User: The target is a type II toxin-antitoxin system toxin of the RelE/ParE family, from Aequorivita, possibly one domain of the full protein: MDFNLEFSREADIEFNTIDCFFCAIGVGARFHKDFHLQMMRIQSNPFQFQVRYGDIRIVHLKDFKYSIHYNVVNETITVLRILNQHQSY
The binder is a nanobody, numbered here straight along its chain, and the starting design is: QVQLQESGGGLVQAGGSLRLSCTASGRTFKIYTMGWFRQAPGKEREFVATVAEDRYLTDYADSVKGRFTISRDNAKNTVYLQMNSLKPEDTAVYYCAALTATGPTLANLKLYWGQGTQVTVSS

Here is the predicted structure of the unmutated complex.
């Protein structure tokens, strides 16, 4: 349980943009809950999700069509992107 | 920084009930989501339930829906898990988790875990 958690600049911007949109349409709290759950799952066992491209692993949100793209290097989890599931990566 | 203290575990017969509690203490900016995970011997830790800071938005693993209820008391920084209709497959160490922030950015987001409490459900 001692993995450090970091966010790329791109992921931070993407999160804030998505959060702003969902808050504006009244579902911000649901988005936070889903995002938080997936972050908890990642940190509990970051290797449970298979590598999809390069060294990157992908977790899909449960109720929103967004995915968390992350890697694990030297006990640090880095969230690299938060992308709509219809986007190419 | 933040410490989580679980209580309420024990031995119970199948069909029985237990109520777990977990209290967060220490200095924190905000506690967003609290929840429970569990780990049975030889298995990976798995999600059980979460509750958002509004106390209403909850989520449950499919295996516990309808049997377990999560709740929280924000004044006490405490999360509860009411476990009813317990089955032997619910036997595990149950871990409290809290997602917190000490500042306004994602970089200050931190996940804390308790030490776990044993739940044993006998046939």
């Amino acid at each position: 349980m001692d993995f450090n958690l970091e966010f790329s600049r791109e992921a931070d911007i993407e999160f804030n943009t998505i959060d702003c949109f969902f808050c504006a349409i009244g579902v911000g709290a649901r988005f936070h809950k889903d995002f938080h759950l997936q972050m908890m799952r990642i940190q509990s066992n970051p290797f449970q999700f298979q590598v999809r491209y390069g060294d990157i692993r992908i977790v899909h949100l449960k109720d929103f069509k967004y995915s968390i793209h992350y890697n694990v290097v030297n006990e640090t989890i880095t969230v690299l992107r938060i992308l709509n599931q219809h986007q190419s990566y | 920084q933040v410490q989580l203290q679980e209580s309420g575990g024990g031995l119970v017969q199948a069909g029985g009930s237990l109520r777990l509690s977990c209290t967060a203490s220490g200095r924190t900016f905000k506690i967003y989501t609290m929840g429970w995970f569990r780990q049975a011997p030889g298995k990976e830790r798995e999600f059980v339930a979460t509750v958002a800071e509004d106390r209403y938005l909850t989520d449950y693993a499919d295996s516990v829906k309808g049997r377990f209820t999560i709740s929280r008391d924000n004044a006490k920084n405490t999360v509860y898990l009411q476990m009813n209709s317990l089955k032997p497959e619910d036997t595990a160490v149950y871990y409290c988790a809290a997602l917190t922030a000490t500042g306004p950015t994602l970089a200050n987001l931190k996940l804390y875990w308790g030490q776990g409490t044993q739940v044993t459900v006998s046939s």
Which part of the target does it sit on?

Expert: Mostly a helical face. Target F7, F15 and F35 form a greasy patch, M39 and M40 offer a second, and H36 lies close by. Around them are the positive charges of K33, R30, R41 and K62. In the binder, CDR3 reaches the phenylalanines through L106, CDR2 meets K33 through L57 and D59, and CDR1 meets H36. Framework residues F37, F47 and W113 pack at the edge. All of this, structures and binding outcomes alike, comes from computer models and not from experiments.

User: Start with L57D in CDR2. L57 packs on target A29, R30 and K33. Is binding to the target preserved in this mutant?

Expert: No, it's predicted to be reduced, so the starting design stays the parent sequence. D57 gains a salt bridge with K33 and still packs on R30 and K33, but contact with A29 goes. The new charge probably doesn't repay the lost greasy surface.

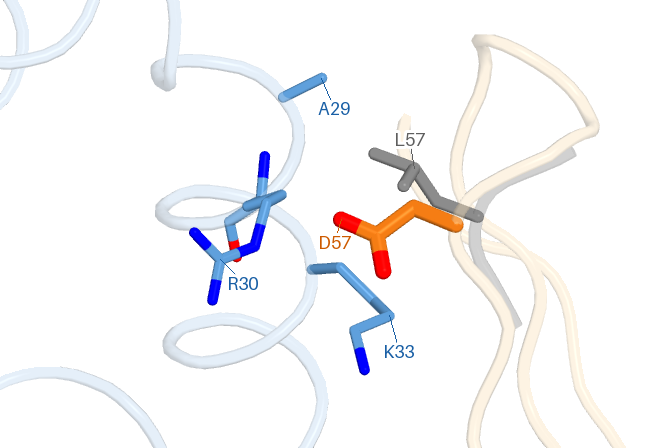
L57D beside target A29, R30 and K33, with the old side chain in gray, the new one in orange and the target in blue. Dashes in these pictures mark polar contacts in a single prediction; the text counts only contacts that most of the models share.

User: Next is D59S, also in CDR2. D59 forms salt bridges with target K33 and K62. Would you label it gain, loss or neutral?

Expert: Neutral, by the prediction, and the parent sequence is unchanged. S59 hardly meets K33 or L37, and both salt bridges disappear. Meanwhile the backbone of the binder's T58 picks up a hydrogen bond to K33, and L99 packs on M40. Those gains may offset the lost charge pairing.

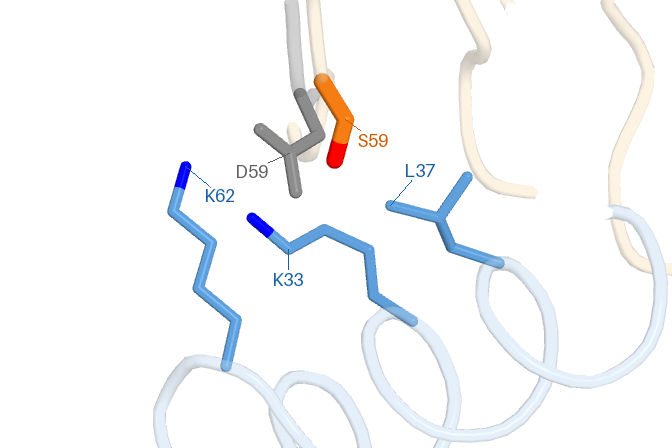
D59S, with target K33, L37 and K62.

User: Now T33Q in CDR1. T33 hydrogen-bonds to target H36 and packs on M40. Does the edit raise, lower or preserve binding?

Expert: It's predicted to raise it, and T33Q joins the parent sequence. Q33 keeps a hydrogen bond to H36, adds one to the backbone of K33, and packs on both residues. Elsewhere, the binder's F47 now packs on R41, T50 on L37 and A52 on K33. The likely reason is size: a longer polar side chain can reach more partners.

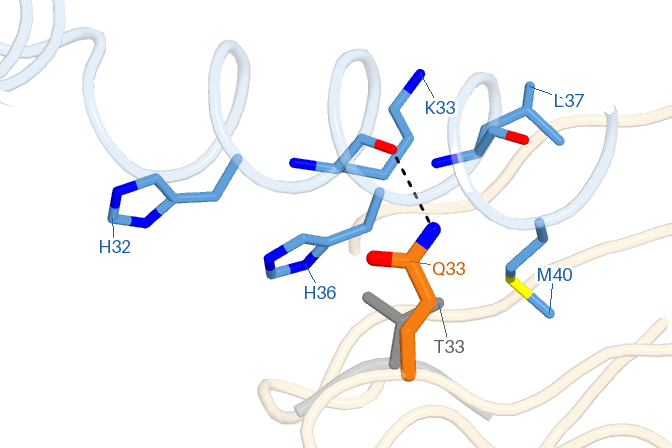
T33Q, with target H32, K33, H36, L37 and M40.

User: From that parent sequence, take Q33M together with L111N. Q33 has the contacts you just described, and L111, in CDR3, packs on target M40 and Q43. Is the mutant predicted to show weaker binding than the parent sequence?

Expert: Yes, weaker binding is predicted, and the parent sequence stays. M33 still packs on K33 and H36, and on M40 too, but has no hydrogen bonds. N111 keeps Q43, with a backbone hydrogen bond, and loses M40. Both edits trade away something suited to the site, and this pair can't apportion the blame.

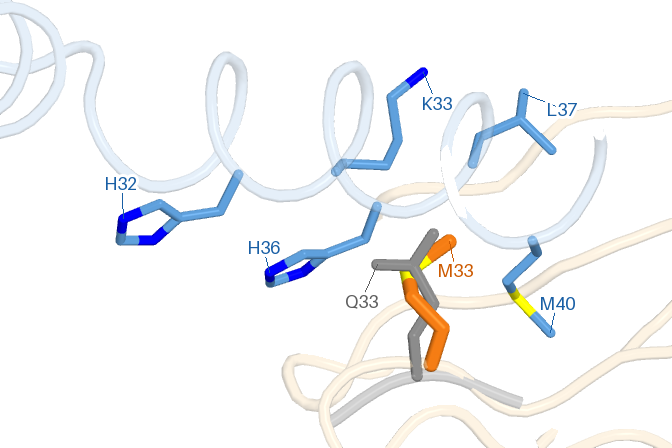
Q33M, from the double mutant with L111N, beside target H32, K33, H36, L37 and M40.

User: What about A101M in CDR3? A101 has no steady contact with the target. Is binding preserved?

Expert: Yes, essentially preserved, according to the model's prediction, so the parent sequence stands. M101 finds no steady contact either. Small shifts elsewhere go both ways: L99 gains M40, while Q33 loses its hydrogen bond to H36 and F47 loses R41. A larger greasy side chain probably does little where it has no target surface to cover.

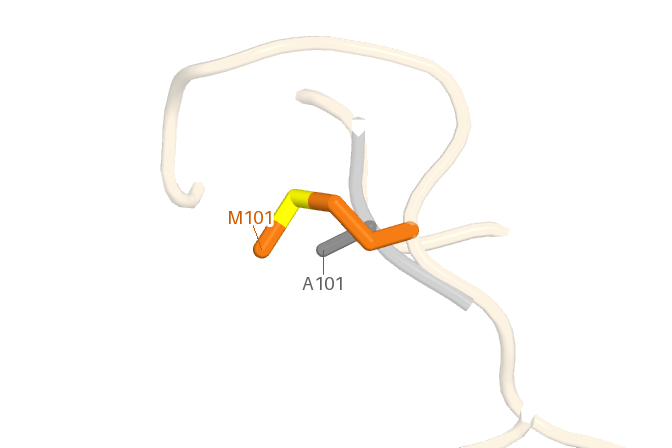
A101M, with no target residue close enough to be drawn.

User: Then G35D with L106V. G35, in CDR1, only grazes target M40, while L106, in CDR3, packs on F7, F15 and F35. Gain, loss or neutral?

Expert: Loss, and a large one by prediction; the parent sequence is kept. The binder settles in a different pose, where D35 hydrogen-bonds to H36 and V106 packs on D12 instead of the three phenylalanines. Losing that aromatic patch probably hurts, but the changed pose and the paired edits leave the cause unresolved.

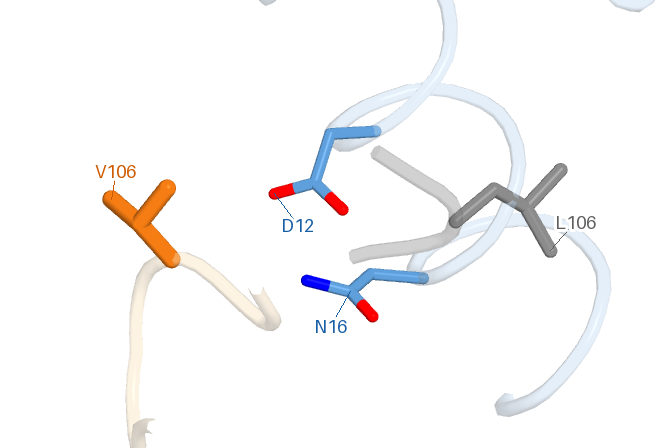
L106V, from the double mutant with G35D, with the old binder laid onto the new pose and target D12 and N16 drawn.

User: Try L99Y with L106T, both in CDR3. L99 packs on target H36, and L106 sits on the phenylalanines as before. Does this raise, lower or preserve binding?

Expert: It's expected to lower it, by a wide margin, so nothing is carried forward. Y99 packs on H36 and M39. T106 hydrogen-bonds to D12 but keeps only F15 of the three phenylalanines, and Q33 loses its bond to the K33 backbone. A small polar side chain seems a poor match for an aromatic patch, though L99Y may contribute.

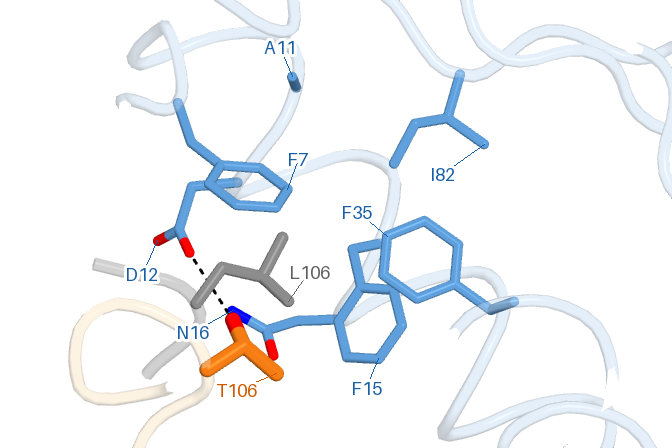
L106T, from the double mutant with L99Y, with target F7, A11, D12, F15, N16, F35 and I82.

User: A97G, at the base of CDR3, is a smaller edit. A97 only brushes target M40. Is the mutant predicted to bind less well than the parent sequence?

Expert: Yes, weaker binding is predicted, and the parent sequence remains. G97 brushes M40 just as A97 did. Q33 loses its hydrogen bond to H36, and T50 no longer packs on L37, but why this edit should cause that isn't clear from the contacts.

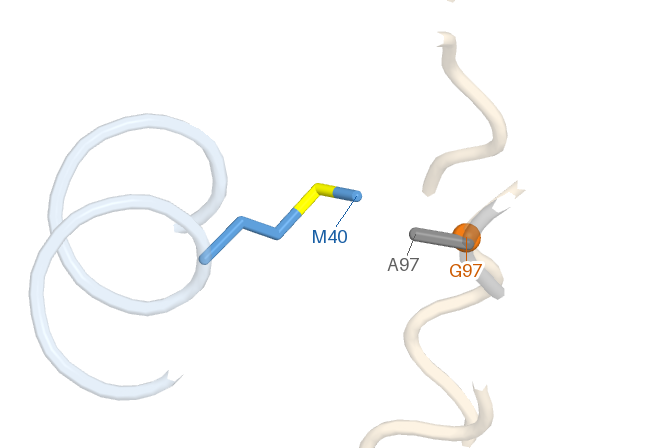
A97G, with target M40.

User: Now D59V with L106V. D59 bridges to target K33 and K62 and lies near the like-charged D63; L106 covers F7, F15 and F35. Is binding preserved?

Expert: No, it's predicted to be greatly reduced, and the parent sequence stays. The model finds no placement it trusts, so there are no new contacts to read. V59 can't pair with the lysines, and V106 is smaller than leucine; either could matter, and the pair doesn't separate them.

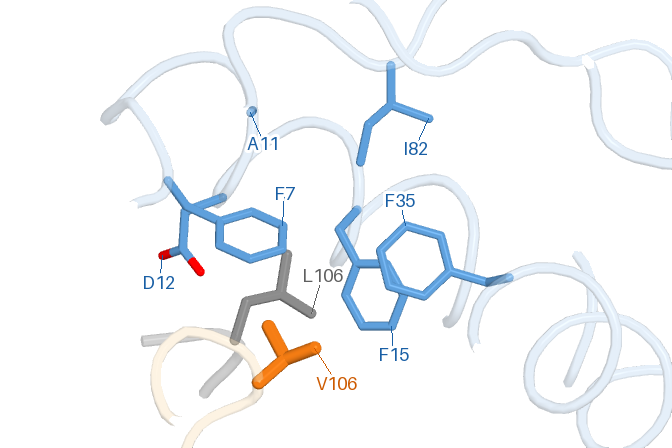
L106V, from the double mutant with D59V, with target F7, A11, D12, F15, F35 and I82.

User: Next, L57R with L111K. L57 packs on target A29, R30 and K33, and L111 on M40 and Q43. How would you label it?

Expert: Loss, again predicted to be large, with the parent sequence kept. No reliable pose emerges. R57 would put a positive charge where L57 meets R30 and K33, so repulsion is a plausible reason, but L111K changed at the same time.

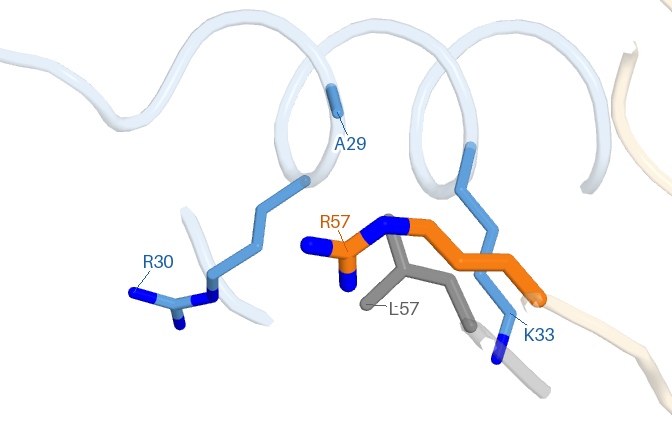
L57R, from the double mutant with L111K, with target A29, R30 and K33.

User: Consider T58I with L106Y. T58, in CDR2, just grazes target K33, and L106 has its usual three phenylalanines. Does binding rise, fall or hold?

Expert: The prediction is that it falls, so the parent sequence holds its place. I58 still only grazes K33. Y106 packs on F15, F35 and H36 and hydrogen-bonds to H36, but gives up F7. F37 and F47 also lose R41. An aromatic, partly polar side chain can evidently use this patch in the model, yet perhaps fills it less well than leucine.

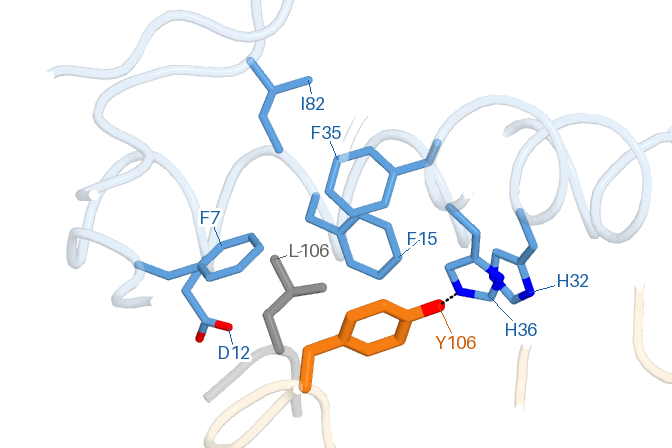
L106Y, from the double mutant with T58I, with target F7, D12, F15, H32, F35, H36 and I82.

User: Let's take Q33M by itself. Q33 hydrogen-bonds to target H36 and the K33 backbone. Is weaker binding predicted here?

Expert: Yes, much weaker binding is predicted, and Q33 stays in the parent sequence. M33 packs on K33, H36 and M40 but makes neither hydrogen bond, and F37 and F47 lose R41. Since the edit is alone here, the loss belongs to it, and lost polarity is the likely reason. It also suggests that Q33M was enough to harm the earlier pair with L111N.

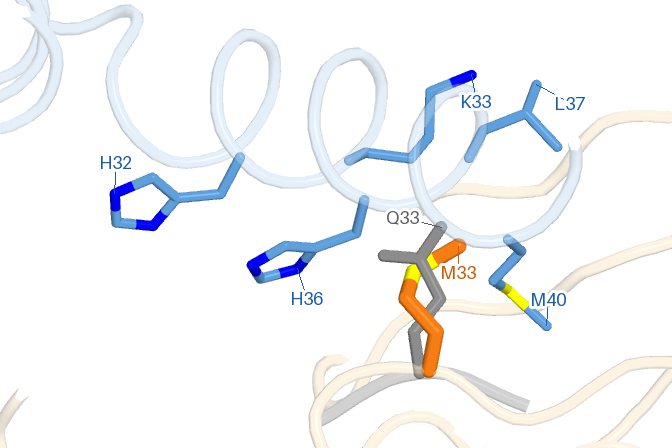
Q33M alone, with target H32, K33, H36, L37 and M40.

User: G35R in CDR1, also alone? G35 only grazes target M40. Is binding preserved?

Expert: No, it's predicted to be strongly reduced, leaving the parent sequence as it is. The model gives no dependable pose. Arginine is large and positively charged, and target R41 is nearby, so bulk, charge or both may be at fault.

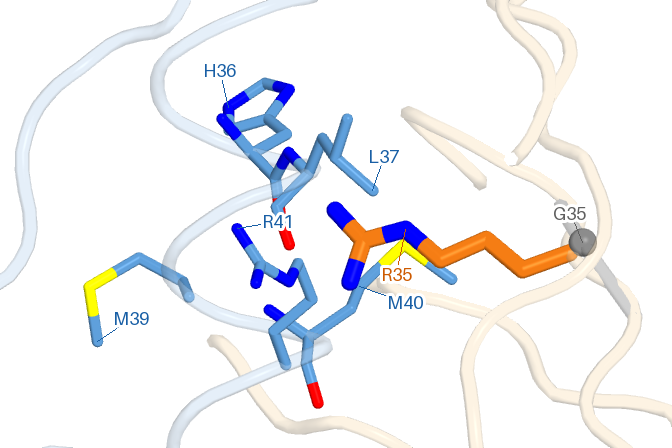
G35R, laid onto the earlier design's pose, with target H36, L37, M39, M40 and R41.

User: Now L57I with L106G. L57 packs on target A29, R30 and K33; L106 packs on F7, F15 and F35. Gain, loss or neutral?

Expert: Loss, and the predicted drop is large, so the parent sequence is unchanged. I57 keeps all three of its contacts, whereas G106 merely grazes N16. The emptied aromatic patch is the likelier cause, though the edits weren't separated.

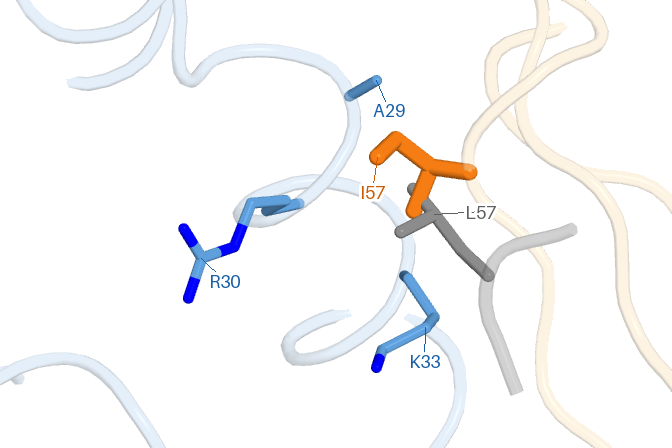
L57I, from the double mutant with L106G, with target A29, R30 and K33.

User: Next, A52V in CDR2 with L111I in CDR3. A52 packs on target K33, and L111 on M40 and Q43. Does the pair raise, lower or preserve binding?

Expert: It's predicted to raise it, and both edits enter the parent sequence. V52 still packs on K33, while I111 keeps M40 and Q43 and adds M39. L99 gains M40, and W113 gains a hydrogen bond to Q43, although F47, T50 and L57 each lose a contact. More greasy contact around the methionines may explain the gain, but the pair shares the credit.

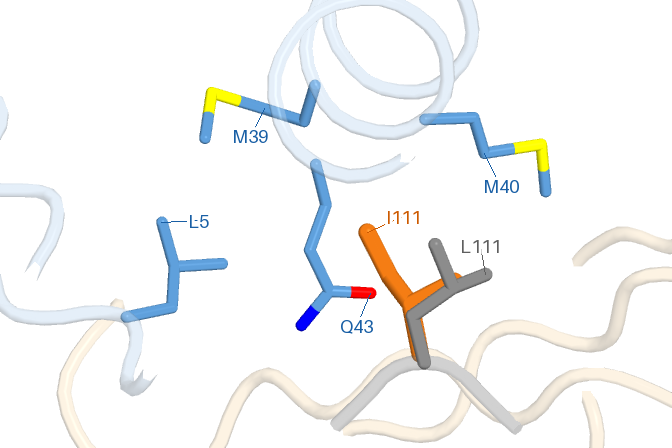
L111I, from the double mutant with A52V, with target L5, M39, M40 and Q43.

User: From there, D59E with I111W. D59 bridges to target K33 and K62, and I111 packs on M39, M40 and Q43. Is the mutant predicted to show weaker binding than the parent sequence?

Expert: Yes, much weaker binding is predicted, and the parent sequence stays. E59 keeps both salt bridges. W111 loses M39, and around it L99 loses M40, L109 loses F7 and W113 loses its bond to Q43. Tryptophan may simply be too big here, though D59E can't be cleared.

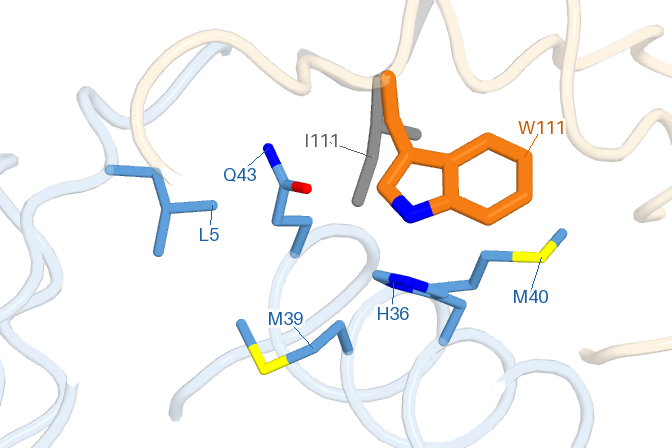
I111W, from the double mutant with D59E, with target L5, H36, M39, M40 and Q43.

User: Then Y32K in CDR1 with L109M in CDR3. In the present parent sequence Y32 has no steady target contact, and L109 packs on F7. Is binding preserved?

Expert: Preserved and improved, by the prediction, so both edits are carried forward. K32 just grazes H36. M109 packs on F7, F35 and M39, and F47 regains R41. Methionine's longer greasy side chain probably suits this patch, but the two edits weren't tested apart.

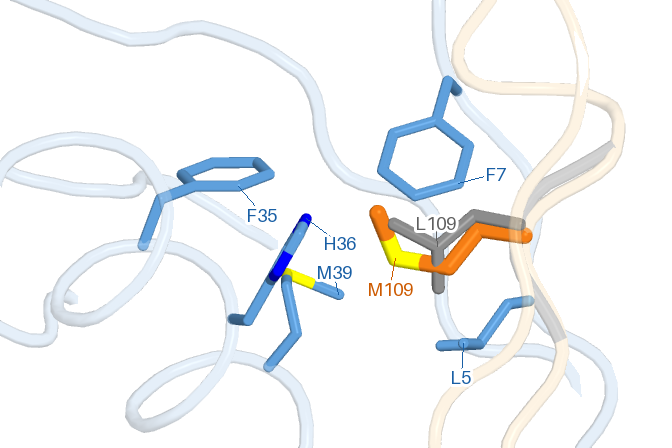
L109M, from the double mutant with Y32K, with target L5, F7, F35, H36 and M39.

User: Next, D59R with I111L. D59 still bridges to target K33 and K62, and I111 packs on M39, M40 and Q43. What label does it get?

Expert: Loss, with a large predicted drop and no trustworthy pose; the parent sequence stands. R59 would set a positive charge against two lysines. L111 served in earlier parent sequences, so D59R is the likelier culprit, though that remains an inference.

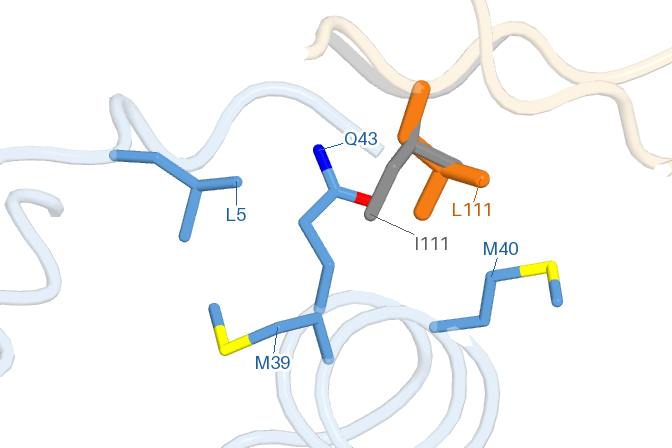
I111L, from the double mutant with D59R, laid onto the earlier design's pose, with target L5, M39, M40 and Q43.

User: So which design ends up best?

Expert: The one carrying Y32K, T33Q, A52V, L109M and L111I, predicted to bind far better than the starting design: QVQLQESGGGLVQAGGSLRLSCTASGRTFKIKQMGWFRQAPGKEREFVATVVEDRYLTDYADSVKGRFTISRDNAKNTVYLQMNSLKPEDTAVYYCAALTATGPTLANMKIYWGQGTQVTVSS

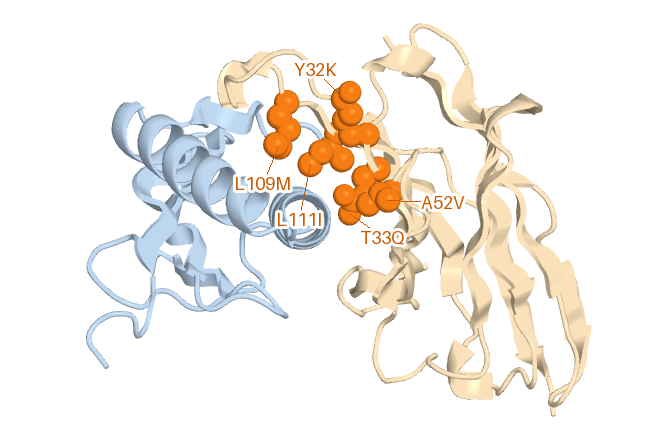
The whole final complex, target in pale blue and binder in pale orange, with the side chains that differ from the start as orange spheres.

User: What does this target want from a binder?

Expert: The predictions favor greasy CDR3 side chains of the right size. At 106, leucine covers F7, F15 and F35; valine, threonine, tyrosine and glycine all came in losing pairs, so leucine looks best, without proof from a single edit. Methionine at 109 and isoleucine at 111 extend that contact to M39, each credited only jointly with its partner edit. Polar, charged or very bulky replacements at 111 appeared only in losing pairs.

In CDR1, position 33 wants a side chain that is both long and polar: glutamine beat threonine, and methionine alone lost badly. Keep G35 small, since arginine alone was strongly unfavorable.

In CDR2, keep 57 greasy, as aspartate alone lost despite its salt bridge. At 59, aspartate pairs with K33 and K62, yet serine was neutral in the starting design, so the charge looks useful rather than proven essential. Avoid adding positive charge beside the target's lysines and arginines: the edits that did so at 57 and 59 fell in losing pairs. Finally, leave A97 alone, even though the contacts don't say why.